Biochemist: A tryptophan sits among tyrosines at this site on the target, a peptide methionine sulfoxide reductase from green plants. Our binder is a nanobody, numbered sequentially along the chain like the target.

Target: MSWLGWLGFTTRTPAHASSSIAQAPDDDLPATGQQFAQFGAGCFWGVELAFQRVPGVTKTEVGYSQGFLHNPKYSDVCSGTTNHSEVVRVQYDPKECSFNSLLDCFWERHDPTTLNRQGNDVGTQYRSGIYFYTPEQEKAALESKEKHHKKLNRKIVTEILPAKKFYRAEEYHQQYLAKGGRSGSRQSAEKGCNDPIRCYG

Starting nanobody: QVQLVESGGGLVQAGGSLRLSCGASGTTLIPNLMGWYRQASGKQRELVASIPRHGIADYADSVKGRFTISRDNAKNTVYLQMNSLKPEDTAVYYCKANIVETNRPYEYWGQGTQVTVSS

Backbone model:
Amino acid sequence: MSWLGWLGFTTRTPAHASSSIAQAPDDDLPATGQQFAQFGAGCFWGVELAFQRVPGVTKTEVGYSQGFLHNPKYSDVCSGTTNHSEVVRVQYDPKECSFNSLLDCFWERHDPTTLNRQGNDVGTQYRSGIYFYTPEQEKAALESKEKHHKKLNRKIVTEILPAKKFYRAEEYHQQYLAKGGRSGSRQSAEKGCNDPIRCYG
Amino acid sequence: QVQLVESGGGLVQAGGSLRLSCGASGTTLIPNLMGWYRQASGKQRELVASIPRHGIADYADSVKGRFTISRDNAKNTVYLQMNSLKPEDTAVYYCKANIVETNRPYEYWGQGTQVTVSS
Repeated sequence: MSWLGWLGFTTRTPAHASSSIAQAPDDDLPATGQQFAQFGAGCFWGVELAFQRVPGVTKTEVGYSQGFLHNPKYSDVCSGTTNHSEVVRVQYDPKECSFNSLLDCFWERHDPTTLNRQGNDVGTQYRSGIYFYTPEQEKAALESKEKHHKKLNRKIVTEILPAKKFYRAEEYHQQYLAKGGRSGSRQSAEKGCNDPIRCYG
Repeated sequence: QVQLVESGGGLVQAGGSLRLSCGASGTTLIPNLMGWYRQASGKQRELVASIPRHGIADYADSVKGRFTISRDNAKNTVYLQMNSLKPEDTAVYYCKANIVETNRPYEYWGQGTQVTVSS
């Protein structure tokens, strides 16, 4: 009867059952001699473009992580029921690019003081997060957060957690802004480019 | 109170077309996701199409190429253009919207609209 007499009712979808696979460590391997880093900072389109521009970053992938659903699709994440974050997984050459350089890009890119939102994008998928692969990355992230907190003099809500299973988003989402976004007007992914990023194209 | 109201259902001959509409009232928030589900008699409710606030729509395999979902965020309205209708498309079609209010996700459903495709 729950939907047959419904006039003005709200319903809540039960939370997805936690998947042990979705919560396991990210066991994907970077290219030989390279490292992974992973960040959530709102809609992953603009975040990916920002990281593409960092010298020493050799690959970026946008995806879903930190949630409970195994093999989520974009629509599952948009439902707000999976606790997945929109994330960018960054592969970098540590000889050319330090993790701290990636952290600088991360802090510059978004507002880390807004819980479960970034600008007009509201939902847990847009939360601020640093997802570490090594103890060294964890230490650097914690120190960087404290430093940034003091600089802003505002509470930073960024979570710092181990990187978990990374679910690569659909091919449509990969390098979205570099491919032209909604407008078809490409935004440069050239290293060192400092053009303003138009977040939705 | 957020309400979803479907319209546009009815009886149509095979090969024909219908356009379903669903407006969300009682909120100014733009849903992160809107979609259409259907339930044929004696069967489980299944996804037909969904469209996020940003990005590309998703379709069930059985309707790809025949159905098109679209949305008008200014009106908080989602549409389903159904072309080349077949008797197996006969079902009650339900609108769904996922809205985040005060950091909490909510899922809203319409009451459904009957689509009947005669042979």

How should I take your answers?

Structural biologist: The structures are computed and every effect on binding is predicted from them, not measured. Each step makes swaps in the parent sequence, the best nanobody so far.

Biochemist: Good or bad for binding: I56→Y in CDR2 with Y106→V in CDR3?

Structural biologist: Good, by prediction, so both enter the parent sequence. Tyrosine 56 rests against target Y172 as isoleucine does, but offers an aromatic face. Valine 106 gives up the tyrosine's contact with target R12. The contacts don't show which swap helps.

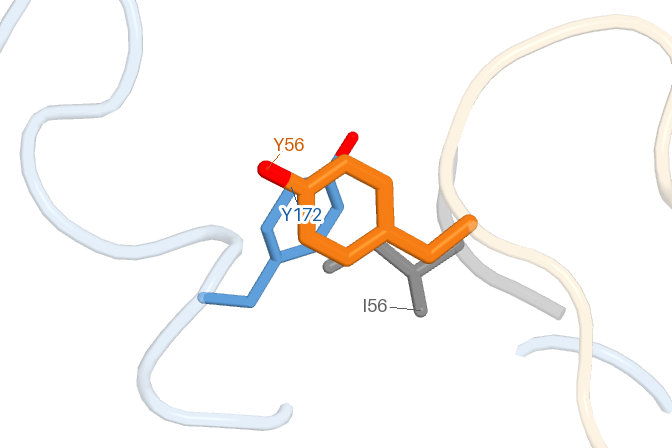
I56→Y beside target Y172, with the old side chain gray, the new one orange and target residues blue. Throughout, dashed lines are the polar contacts of just the one model drawn; the description keeps to bonds found in a majority of the models.

Biochemist: Does the variant with L33→V in CDR1 and R53→S and Y56→D in CDR2 hold on more tightly?

Structural biologist: Seemingly not; its predicted grip loosens greatly, with no reliable binding pose. In the parent sequence, L33 lies against target S75, C78 and S79, and R53 hydrogen-bonds to the backbone of target N120. Shorter side chains may not reach, while aspartate puts a charge beside target Y172. We discard it.

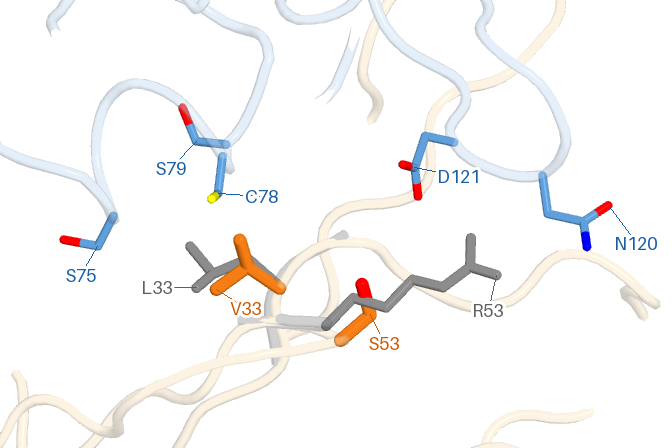
L33→V and R53→S laid onto the earlier pose, with target S75, C78, S79, N120 and D121.

Biochemist: Is the CDR2 variant with P52→A and Y56→I predicted to be the better binder?

Structural biologist: No, predicted comparable, so the parent sequence stays. Isoleucine now nestles among target W45, Y74, Y172 and H173, where tyrosine meets only Y172. But alanine keeps proline's contact with target Y74 without reaching C78, and binder H54 loses its backbone hydrogen bond to Y74. Gains and losses may cancel.

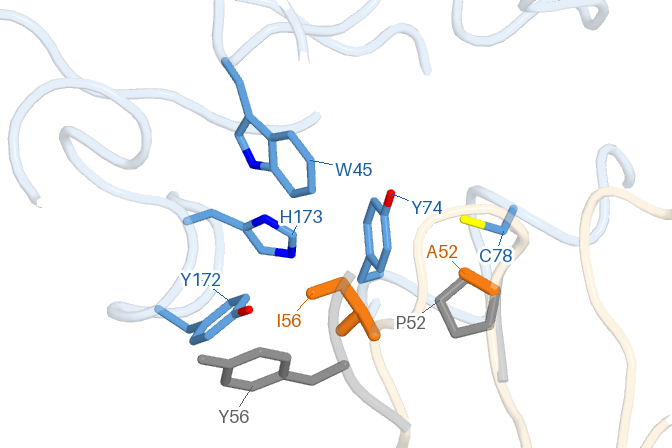
Y56→I and P52→A with target W45, Y74, C78, Y172 and H173.

Biochemist: Is it true that P52→A and Y56→I, joined by G55→L, would leave binding unaffected?

Structural biologist: No, predicted binding rises, and all three are carried forward. Positions 52 and 56 behave as in the previous step, which singles out G55→L. Glycine only grazes the target's aromatic residues, whereas leucine leans on target R182, probably using the arginine's hydrocarbon stem. Binder H54 also trades its backbone hydrogen bond to target Y74 for one to R182.

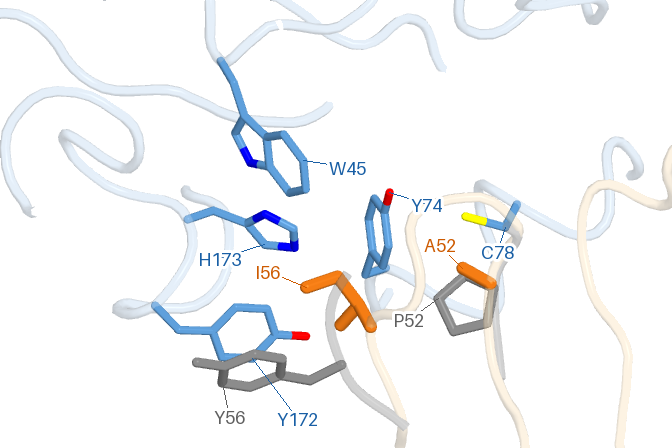
Y56→I and P52→A in this variant, with target W45, Y74, C78, Y172 and H173.

Biochemist: L33→F, with S50→P in CDR2: good or bad for binding?

Structural biologist: Bad, with a large predicted loss and no convincing pose, so we drop both. Phenylalanine may fit poorly where leucine meets target S75, C78 and S79. Binder S50 only brushes target S75, but proline there could distort the nanobody's backbone.

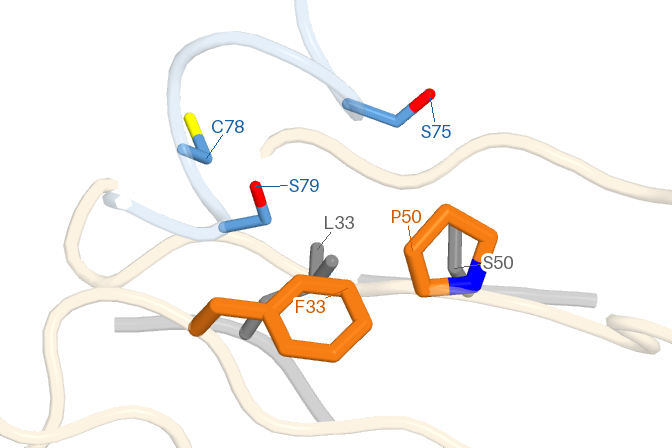
L33→F and S50→P with target S75, C78 and S79.

Biochemist: Do N32→M in CDR1 and L55→W give a tighter hold?

Structural biologist: Seemingly not; the modelled grip loosens, and neither stays. Tryptophan spreads over target W45, Y176, R182 and Y200 and hydrogen-bonds to Y176. However, methionine replaces asparagine's hydrogen bond to the target V122 backbone with packing against C78, and binder H54 loses its backbone bond to R182. Those losses may outweigh the extra surface.

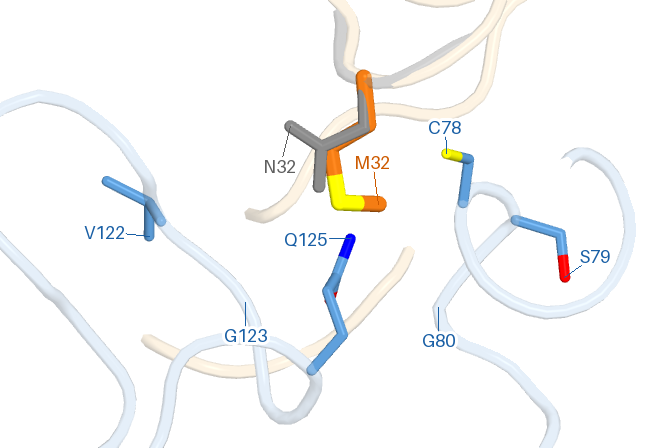
N32→M with target C78, S79, G80, V122, G123 and Q125.

Biochemist: Is a variant with L29→F in CDR1 and L55→G predicted to bind better?

Structural biologist: No, predicted worse, so we keep the parent sequence. Neither residue at 29 has a lasting target contact, while glycine 55 gives up most of leucine's contact with target R182. That fits the earlier gain from leucine, though phenylalanine could contribute indirectly.

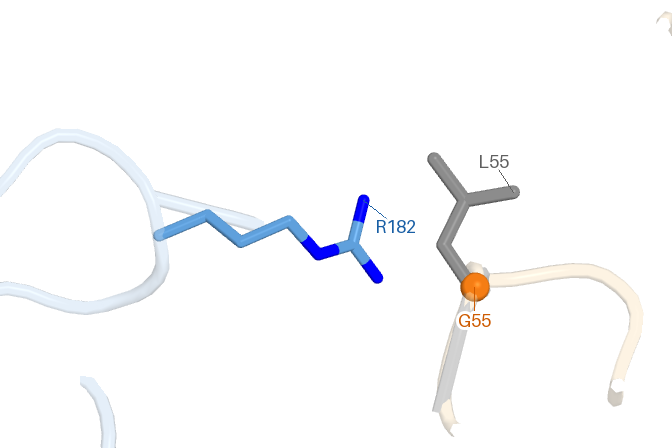
L55→G beside target R182.

Biochemist: Would L33→V, A52→Q and R53→Y leave binding unaffected?

Structural biologist: No, predicted binding drops sharply, without a dependable pose, and we discard them. Glutamine may crowd the spot where alanine meets target Y74. Tyrosine lacks the flexible, charged arm with which arginine reaches target N120, and valine again shortens position 33. Any could be responsible.

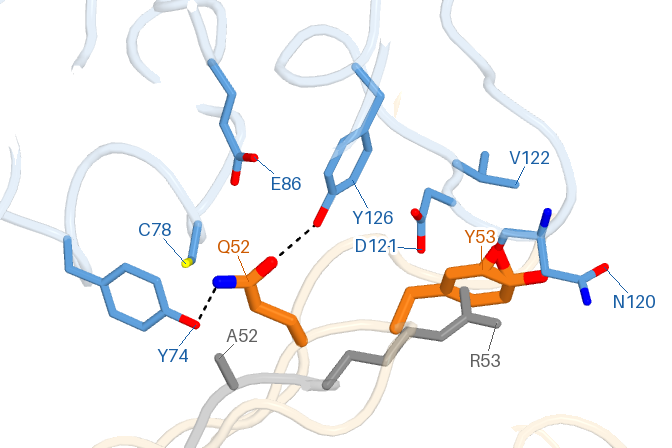
R53→Y and A52→Q with target Y74, C78, E86, N120, D121, V122 and Y126.

Biochemist: Good or bad for binding: R53→K and A57→P, both in CDR2?

Structural biologist: Good, the prediction says, and both join the parent sequence. Lysine keeps arginine's hydrogen bond to the target N120 backbone and adds a salt bridge to target D121, a plausible source of the gain. Position 57 has no steady target contact either way, but proline might stiffen the loop, so the credit can't be divided.

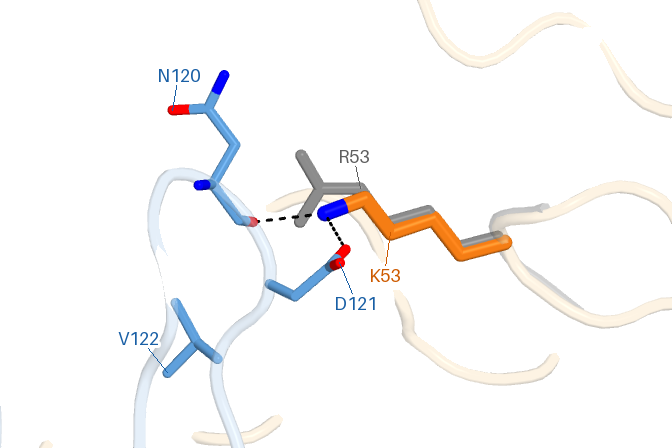
R53→K with target N120, D121 and V122.

Biochemist: Does I30→T in CDR1, with T102→Y and N103→G in CDR3, tighten the hold?

Structural biologist: Seemingly not; the computed grip stays similar, and the parent sequence stands. Positions 30 and 102 make no consistent target contact before or after. Glycine 103 loses only asparagine's glancing touch on target L115 and N116, so little changes at the interface.

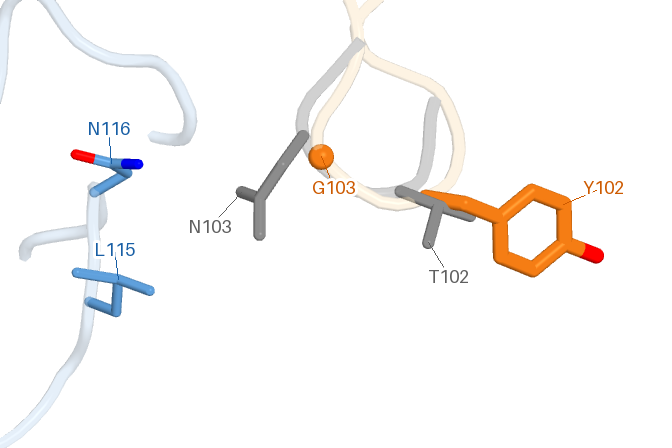
N103→G and T102→Y with target L115 and N116.

Biochemist: Is the variant with H54→L and I56→N predicted to be better?

Structural biologist: No, predicted far worse, with no trustworthy pose; we leave it. Binder H54 packs against target W45 and Y200 while hydrogen-bonding to D121, a bond leucine's side chain cannot make. Asparagine puts a polar amide into the aromatic cluster that holds isoleucine. Both are likely costs.

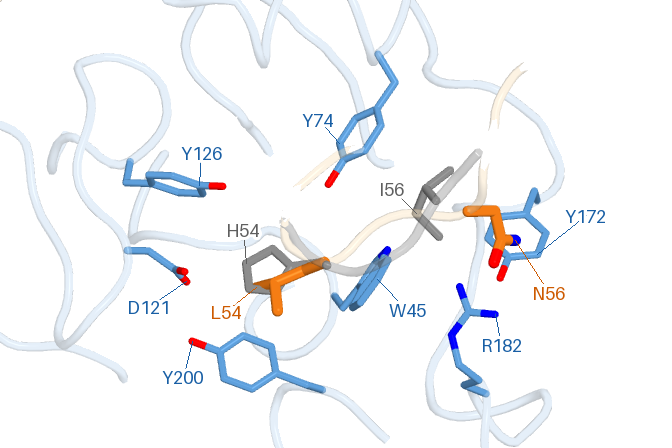
H54→L and I56→N laid onto the earlier pose, with target W45, Y74, D121, Y126, Y172, R182 and Y200.

Biochemist: Is it true that K96→Y and P105→K in CDR3 would leave binding unaffected?

Structural biologist: No, predicted binding falls steeply and the pose becomes uncertain, so neither is kept. Binder P105 sits against target G80, where a long, charged lysine may fit badly. Binder K96 has no regular target contact, so any effect of replacing it could involve the loop's shape.

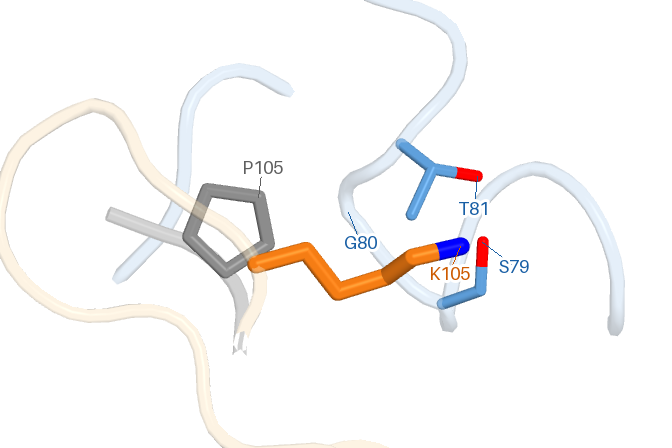
P105→K laid onto the earlier pose, with target S79, G80 and T81.

Biochemist: Are L33→F and P105→L good or bad for binding?

Structural biologist: Bad, by a wide predicted margin and with no reliable pose, so they go. They alter neighboring contacts: binder L33 on target S75, C78 and S79, and binder P105 on target G80. That stretch of small residues may leave little room for bulkier replacements.

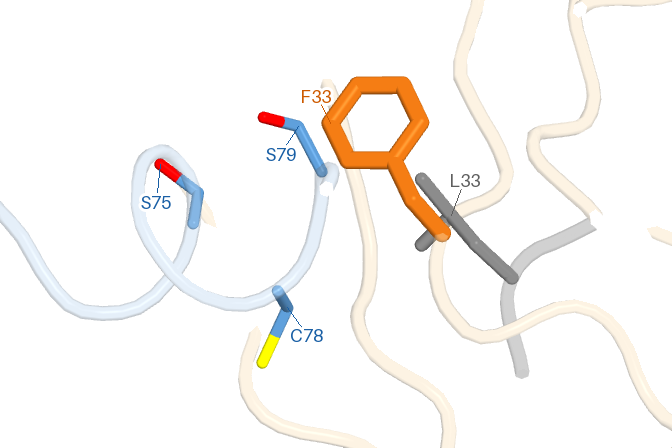
L33→F with target S75, C78 and S79.

Biochemist: Does the nanobody hold on more tightly with L33→R and, in CDR2, D58→G?

Structural biologist: Seemingly not; its predicted grip is much looser, no pose is convincing, and we discard it. Arginine brings length and charge to leucine's patch around target C78. Glycine removes the carboxylate that forms a salt bridge with target K73. Either could matter.

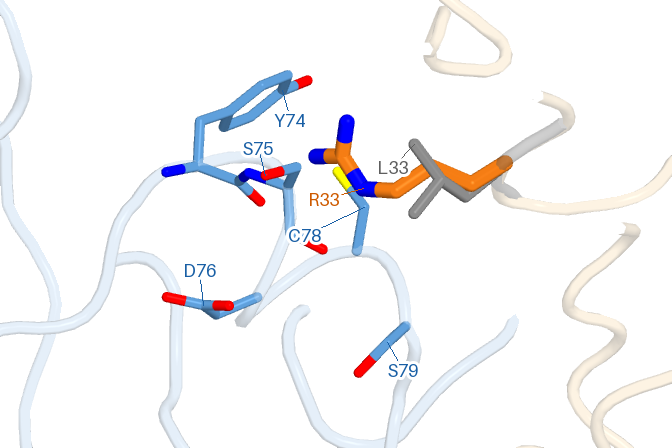
L33→R laid onto the earlier pose, with target Y74, S75, D76, C78 and S79.

Biochemist: Is K96→Y with N103→K predicted to make the better binder?

Structural biologist: No, predicted far worse, with no dependable pose, so the parent sequence remains. The contacts don't explain it, since binder N103 only skims target L115 and N116. K96→Y also appears in an earlier large loss, making it a suspect, though it is never isolated.

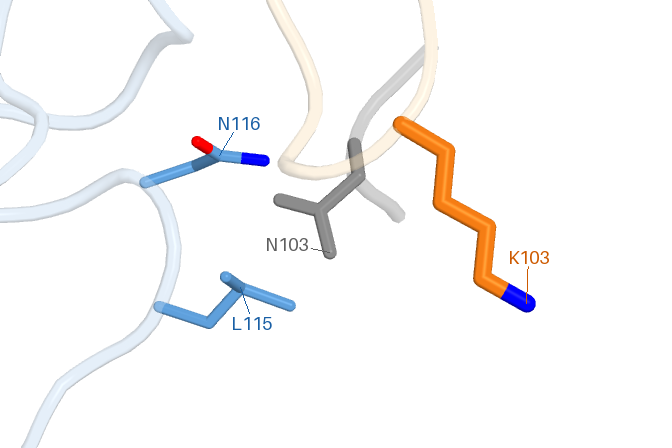
N103→K laid onto the earlier pose, with target L115 and N116.

Biochemist: Would binding be unaffected by L33→W, H54→P and L55→I?

Structural biologist: No, it is expected to drop heavily, with no credible pose, and none is kept. Tryptophan may crowd target C78 and its neighbors. Proline cannot make histidine's hydrogen bond to target D121 and constrains the backbone, while isoleucine's earlier branching could disturb the contact with target R182.

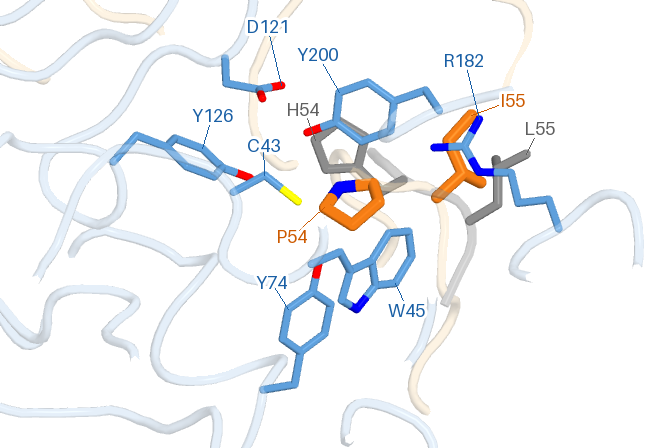
H54→P and L55→I with target C43, W45, Y74, D121, Y126, R182 and Y200.

Biochemist: Good or bad for binding: S50→L, L55→R and I56→L?

Structural biologist: Bad, with a severe predicted loss and an uncertain pose, so we drop them. Arginine 55 could repel target R182, leucine 56 reshapes the fit among the target's aromatic rings, and leucine 50 adds bulk near target S75. Their effects can't be separated.

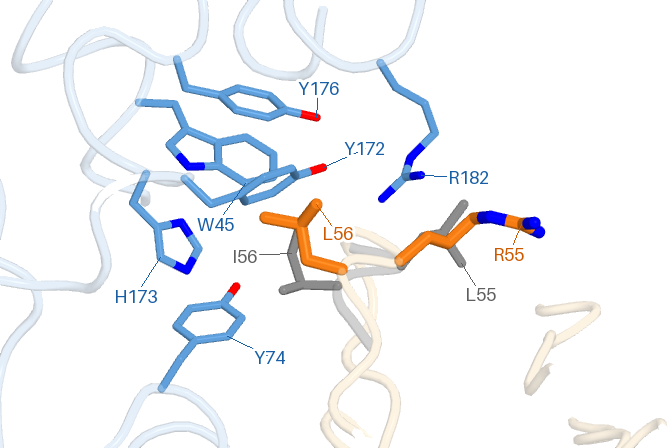
I56→L and L55→R laid onto the earlier pose, with target W45, Y74, Y172, H173, Y176 and R182.

Biochemist: Which design comes out best overall?

Structural biologist: The one carrying P52→A, R53→K, G55→L, A57→P and Y106→V, with isoleucine restored at 56. It is predicted to bind far better than the start, with a confidently modelled interface.

Final nanobody: QVQLVESGGGLVQAGGSLRLSCGASGTTLIPNLMGWYRQASGKQRELVASIAKHLIPDYADSVKGRFTISRDNAKNTVYLQMNSLKPEDTAVYYCKANIVETNRPVEYWGQGTQVTVSS

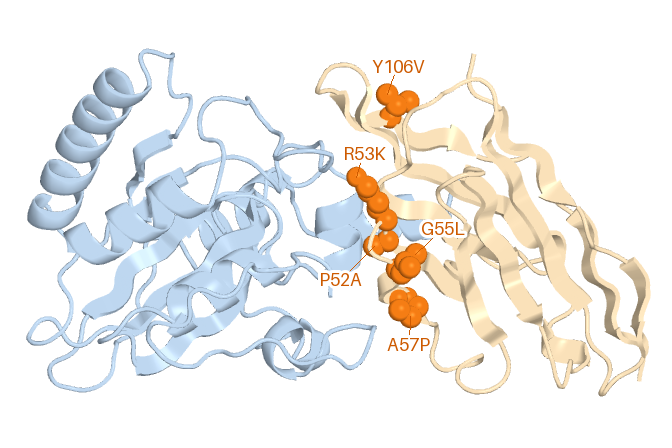
The final complex, with the target pale blue, the nanobody pale orange and side chains differing from the start as orange spheres.

Biochemist: So what does this target want from a binder?

Structural biologist: The predictions favor an interface centered on CDR2: small A52 against target Y74, positive K53 reaching N120 and D121, and H54 packing against W45 and Y200 while bonding to D121. Leucine at 55, on target R182, has the clearest individual support. Binder I56 fills the target's aromatic cluster, and acidic D58 pairs with target K73.

Outside CDR2, they favor keeping N32 for its hydrogen bond to target V122, medium-sized, nonpolar L33 against S75, C78 and S79, and compact P105 on G80. They argue against resizing 33, removing the polar ring at 54, putting asparagine or aspartate at 56, or introducing tyrosine at 96, although each warning rests on combined swaps.